Reading a minibinder interface, one replacement after another

A leucine sits among the charged and polar side chains of a helix in the target, the putative 6-pyruvoyl tetrahydrobiopterin synthase of Caenorhabditis elegans. The binder is a helical miniprotein of 66 residues.

Target sequence: MFRMPIVTMERVDSFSAAHRLHSEKLSDAENKETFGKCNNSNGHGHNYVWKVKLRGEVDPTSGMVYDLAKLKKEMSLVLDTVDHRNLDKDVEFFKTTVSTSENVAIYMFEKLKSVMSNPSVLYKVTIEETPKNIFTYKGC

Starting binder: ESEEERAFKKGFREFMVALNDKVKAEIARLKKAGRKEEAKKLADEYHKLLGKLFDAADEYLEENFQ

Co-folded model of the target and the binder:
Amino acid sequence: MFRMPIVTMERVDSFSAAHRLHSEKLSDAENKETFGKCNNSNGHGHNYVWKVKLRGEVDPTSGMVYDLAKLKKEMSLVLDTVDHRNLDKDVEFFKTTVSTSENVAIYMFEKLKSVMSNPSVLYKVTIEETPKNIFTYKGC
Amino acid sequence: ESEEERAFKKGFREFMVALNDKVKAEIARLKKAGRKEEAKKLADEYHKLLGKLFDAADEYLEENFQ
């Protein structure tokens, strides 16, 4: 059987958010030991870079894996839930889940998947907390 | 994934995209008209609504299709 070409495409955006690394499963002393300065009750912030990578067959009619204008709108929906917000106070997921960059990557992946017209091509999400601290989630 | 689950997800996605388009257009119109405080108020209200809509959809999917 003939195989359609598989292409990977990526869209990059960014958002700024504040948070505190704190687990309700740990004592105050354990939180300070585990998270150090990131446990400060005043919180701290990052300028996150969010990379969305899609992978799929090129549609023979349109020549696309996915419509970039559509992806831009879908990503905007997710960005609006986190951008210029406190993750722990303003995002329900993070009220009971520690807002580590690993969990931010999971959150962004799953929320984007929930609003995509074709989520089967969502390959991975990368979150850059800083240029050196980079976290990737592939749905499993 | 059932036909019912797919229909809900499709409807939710289409609703969210349409809502976002209309709200973003209204915010832009307010800013262009010099009504910055109204634009900010609408943006803040929309942010709260977005969170609630995502949470409600997640809850519905968990309760009915898990």

Everything here is computational, with structures and outcomes coming from prediction rather than an assay. Each trial alters the template, meaning the best design so far. The first template is the starting binder, which cannot be placed reliably on the target.

Trial 1. What follows from changing binder alanine 28 to aspartate and histidine 47 to leucine?

Result: The design ranks just as poorly, and the template stays. Neither version has a dependable placement, so there are no contacts to interpret.

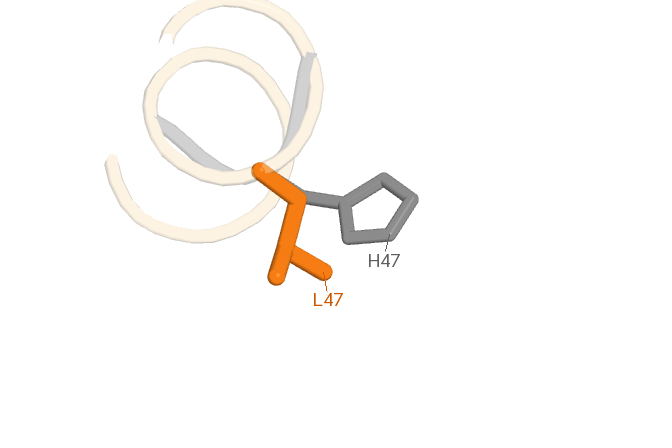
Histidine 47 to leucine, with the old binder overlaid on the new pose, the old side chain gray and the new orange; target residues, blue in close-ups, are too distant to appear. Each close-up shows one of several predicted models, with close polar atoms joined by dashes; a bond that most other predictions lack is treated as absent in the text.

Trial 2. What if alanine 28 to aspartate is paired with aspartate 55 to lysine?

Result: This design ranks far higher and becomes the template. Binder Asp28, on helix 1, makes no lasting contact, while Lys55, on helix 2, grazes target Glu92. Reversing the charge may relieve repulsion from that glutamate, though neither replacement is tested alone.

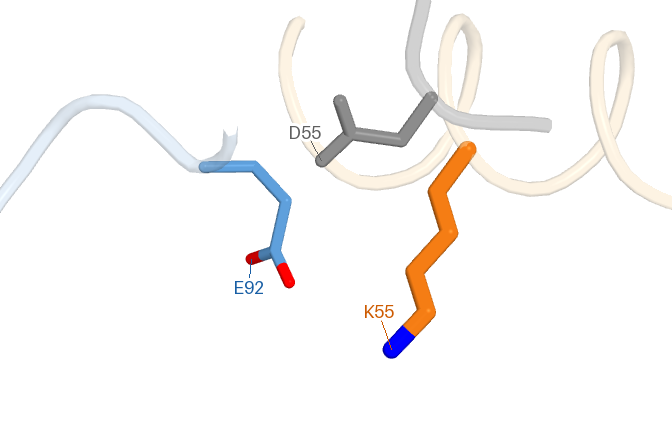
Aspartate 55 to lysine, with target Glu92.

Trial 3. How do histidine 47 to tyrosine and aspartate 58 to arginine, both on helix 2, fare?

Result: Computed binding goes down sharply, and both are discarded. In the template, binder His47 hydrogen-bonds to the backbone of target Thr81 and rests against Thr81, Arg85 and Asp90, while binder Asp58 has no consistent partner. The variant has no reliable placement, and either change could be responsible.

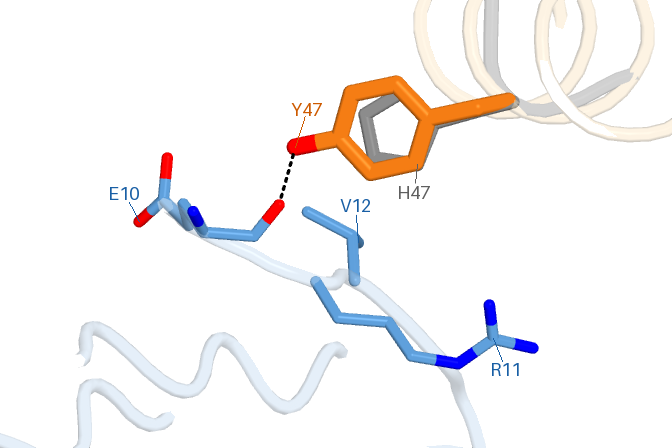
Histidine 47 to tyrosine, with the old binder overlaid on the new pose beside target Glu10, Arg11 and Val12.

Trial 4. On helix 1, what comes of valine 17 to phenylalanine with asparagine 20 to lysine?

Result: The pair is predicted to be slightly advantageous and is carried forward. Binder Val17 touched only target Lys73, whereas the larger ring also reaches Glu74 and Leu77. Binder Asn20 touched target Leu77 and hydrogen-bonded to Ser76 and Asp80; the lysine instead lies against Ser76 and forms a salt bridge with Asp80. Elsewhere, binder Tyr46 gains a hydrogen bond to target Asp80, but binder Asp21 loses its salt bridge to target Lys73. Such trades may explain why the gain is small.

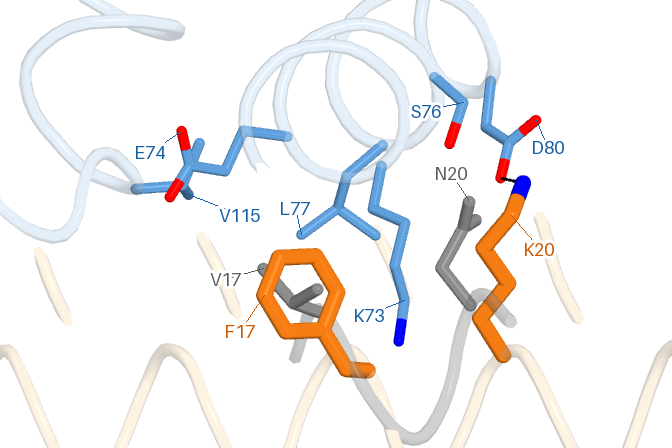
Valine 17 to phenylalanine and asparagine 20 to lysine, with target Lys73, Glu74, Ser76, Leu77 and Asp80.

Trial 5. What about arginine 35 to lysine, in the binder's loop, with leucine 50 to glutamine, on helix 2?

Result: The ranking hardly moves, so the template stays. Neither residue at binder position 35 holds on to the target. Binder Leu50 touched target Asp80 and Thr81, and the glutamine substitutes a hydrogen bond to the backbone of target Leu77.

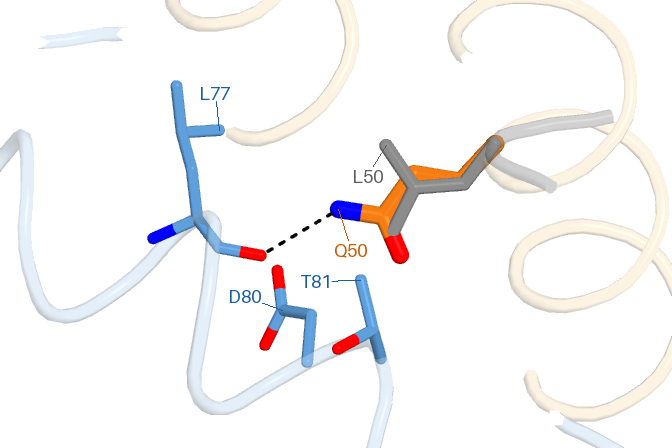
Leucine 50 to glutamine, with target Leu77, Asp80 and Thr81.

Trial 6. What does leucine 50 to glutamine do alone?

Result: It is predicted to be tolerated, ranking about level, and is not adopted. The same hydrogen bond to target Leu77 appears, perhaps making up for the lost packing.

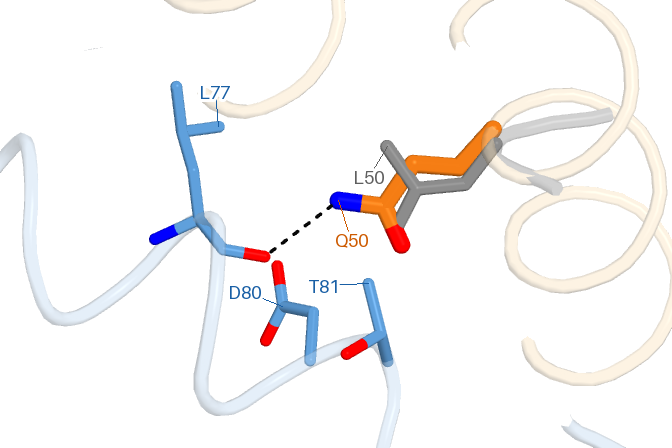
Leucine 50 to glutamine, beside target Leu77, Asp80 and Thr81.

Trial 7. How does the design respond to changing lysine 20 to methionine?

Result: Computed binding goes up, giving a new template. Binder position 20 gives up its salt bridge with target Asp80 but now lies against Lys73 and Leu77 as well as Ser76. A flexible, nonpolar chain plausibly suits the leucine and the hydrocarbon stem of the lysine. Binder Asp21 also regains its salt bridge to target Lys73, and binder Lys24 gains a hydrogen bond to target Ser76.

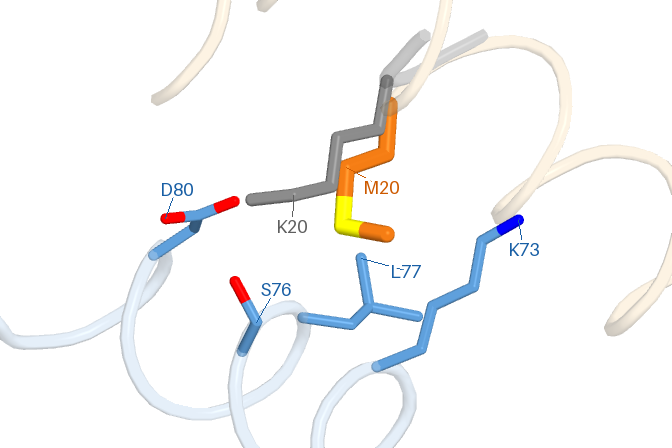
Lysine 20 to methionine, with target Lys73, Ser76, Leu77 and Asp80.

Trial 8. And methionine 20 to arginine?

Result: Computed binding is about unchanged, and methionine stays. The arginine keeps contact with target Ser76 and Leu77 and adds a salt bridge to Asp80, but leaves Lys73, while binder Lys24 loses its hydrogen bond. A long side chain that reaches target Leu77 may matter more here than charge.

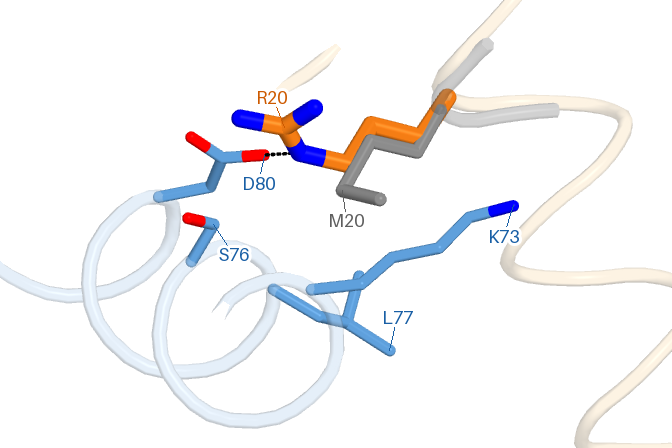
Methionine 20 to arginine, with target Lys73, Ser76, Leu77 and Asp80.

Trial 9. What is the effect of lysine 55 to threonine?

Result: The design ranks lower and is set aside. In this template, binder Lys55 forms a salt bridge with target Glu92, which the short, neutral threonine only brushes. New contacts elsewhere, including a salt bridge from binder Arg13 to target Glu74, apparently do not compensate, suggesting that the positive charge at 55 is useful.

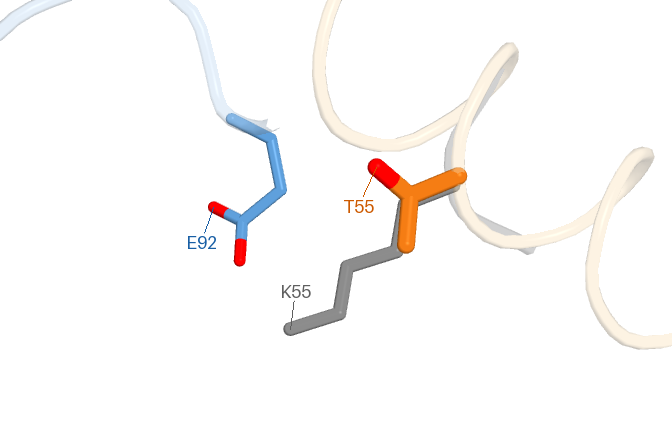
Lysine 55 to threonine, with target Glu92.

Trial 10. Where do methionine 20 to aspartate and histidine 47 to tyrosine lead?

Result: The pair is predicted to be severely damaging and is dropped. The binder no longer settles into a credible position. A short acid may be repelled by target Asp80, and tyrosine may disrupt the histidine's hydrogen bonds to the backbones of target Thr81 and Asp90, but this trial cannot separate the two.

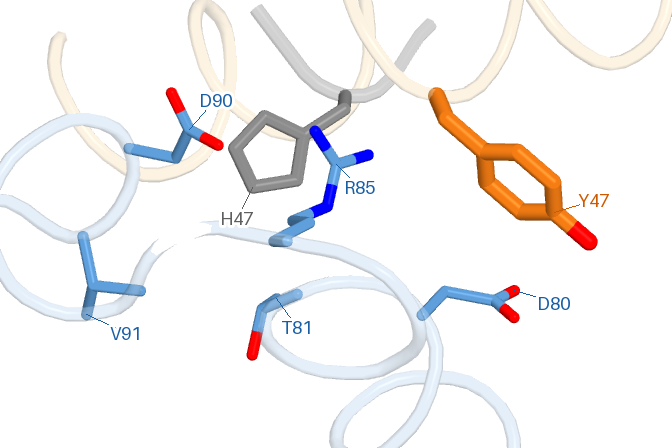
Histidine 47 to tyrosine, with target Asp80, Thr81, Arg85 and Asp90.

Trial 11. What happens with lysine 10 to glutamate and lysine 24 to asparagine, both on helix 1?

Result: The design ranks far lower, and the template stands. Binder Lys10 had no regular partner, whereas Lys24 hydrogen-bonded to target Ser76 and paired with Asp80. Losing those links is a plausible cause, but both replacements also make the binder more negative, and the variant's placement is too uncertain to tell.

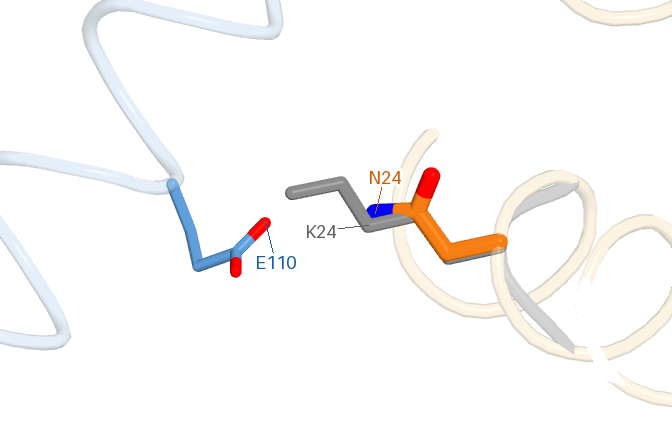
Lysine 24 to asparagine, with the old binder overlaid on the new pose beside target Glu110.

Trial 12. On helix 2, how does phenylalanine 54 to tryptophan compare?

Result: The two rank about equally, so phenylalanine remains. Both rings rest against target Leu77, Thr81, Lys111 and Val115. This partly nonpolar patch seems to have room for the larger ring without rewarding it.

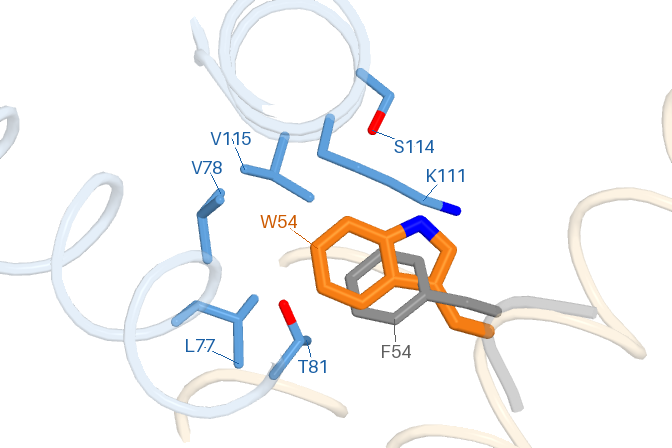
Phenylalanine 54 to tryptophan, with target Leu77, Thr81, Lys111 and Val115.

Trial 13. What does histidine 47 to lysine bring?

Result: Computed binding goes down steeply, and histidine is retained. The lysine still touches target Arg85 but turns to Asp83, making a salt bridge and a backbone hydrogen bond. The bonds to the backbones of target Thr81 and Asp90 vanish. Histidine's compact ring, with its two nitrogens, probably offers a geometry that lysine cannot copy.

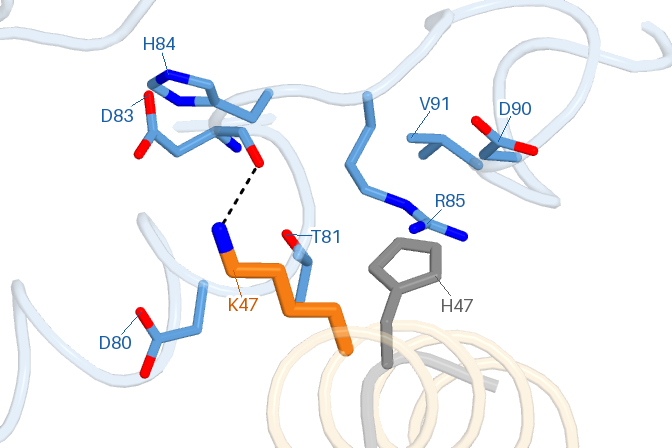
Histidine 47 to lysine, with target Thr81, Asp83, Arg85 and Asp90.

Trial 14. How about methionine 16 to leucine with histidine 47 to isoleucine?

Result: This pair ranks far lower and is not kept. On helix 1, binder Leu16 sits against target Leu77, which the methionine only skimmed. Binder Ile47 touches just target Arg85 and has no side-chain atoms for hydrogen bonding, and binder Asp44 loses its salt bridge to that arginine. Position 47 is the likelier cause, though it is not isolated here.

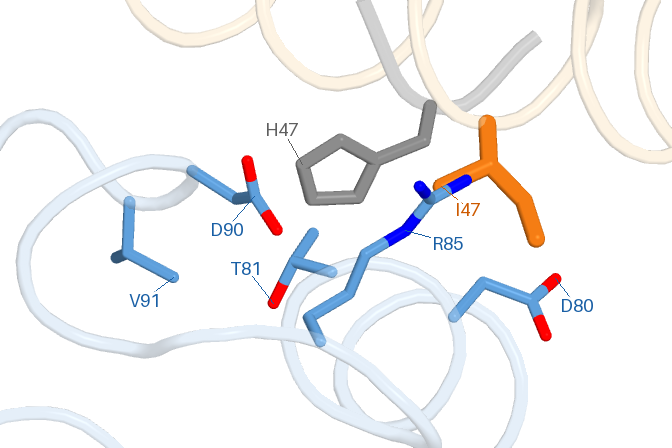
Histidine 47 to isoleucine, with target Asp80, Thr81, Arg85 and Asp90.

Trial 15. What does histidine 47 to tyrosine do by itself?

Result: It is predicted to be damaging, and the template holds. The tyrosine leans on target Asp80 and Arg85 but makes neither backbone hydrogen bond, and binder Asp44 again loses its salt bridge. An aromatic ring alone seems insufficient. The drop is milder than in trial 10, suggesting that binder Asp20 added harm there.

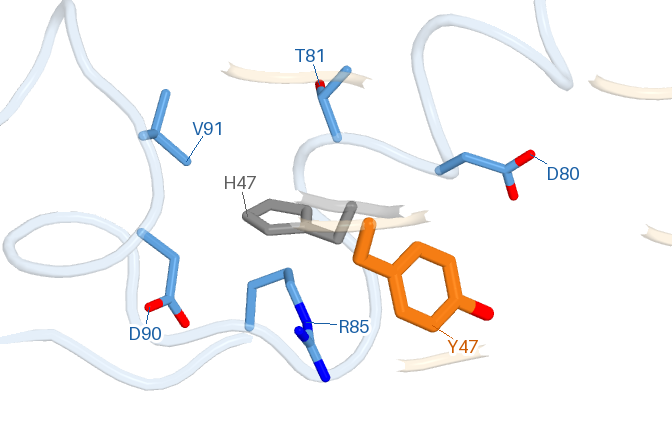
Histidine 47 to tyrosine, beside target Asp80, Thr81, Arg85 and Asp90.

Trial 16. What comes of tyrosine 46 to asparagine with leucine 50 to glutamine?

Result: Computed binding goes far down, and neither replacement is kept. Both original helix 2 residues touched target Asp80, the tyrosine also by a hydrogen bond, and the variant cannot be placed with confidence. Since binder Gln50 alone was tolerated, losing Tyr46 is the probable cause, by itself or in combination.

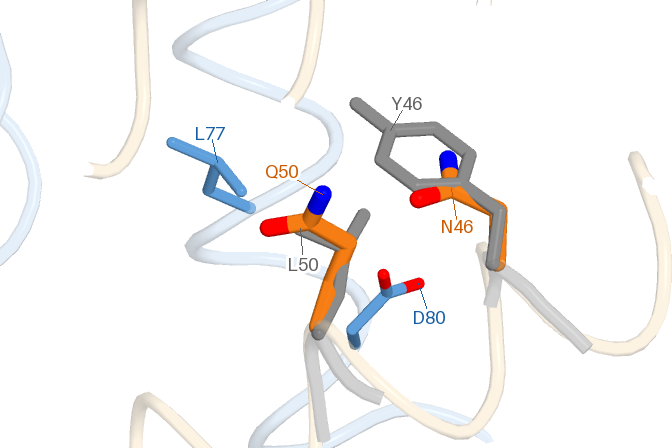
Tyrosine 46 to asparagine and leucine 50 to glutamine, with the old binder overlaid on the new pose beside target Leu77 and Asp80.

The best design is the template from trial 7, which differs from the start by Phe17, Met20, Asp28 and Lys55. It ranks far higher than the starting binder, and its predicted interface is moderately confident.

Final binder: ESEEERAFKKGFREFMFALMDKVKAEIDRLKKAGRKEEAKKLADEYHKLLGKLFKAADEYLEENFQ

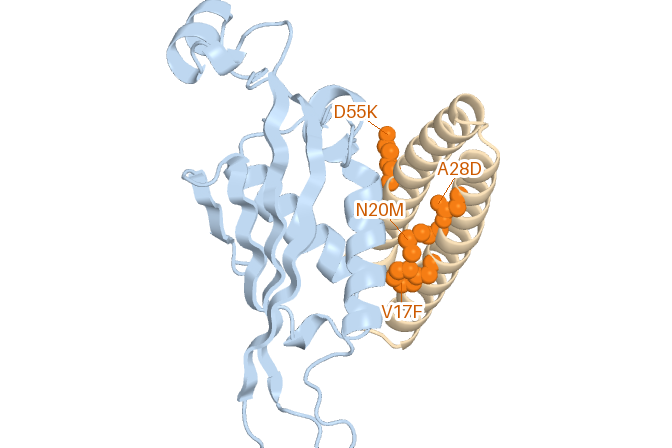
The final complex, with the target pale blue, the binder pale orange and side chains that differ from the start as orange spheres.

For this target, the predictions favor covering Leu77 and its neighbors with large side chains: phenylalanine at binder position 17 (never tested alone), a long methionine or arginine at 20, and phenylalanine or tryptophan at 54. Position 50 accepts leucine or glutamine. Around this center, the modelled interface matches charges, pairing binder Asp21, Lys24, Asp44, Lys55 and Asp58 with target Lys73, Asp80, Arg85, Glu92 and Lys111, respectively, though only Lys55 is probed by a single replacement.

The clearest predicted preference is for histidine at binder position 47, hydrogen-bonded to the backbones of target Thr81 and Asp90. The predictions argue against replacing that histidine or giving up the positive charge at 55. With less certainty, they also disfavor aspartate at 20 and the loss of binder Tyr46 or Lys24, both of which hold target Asp80.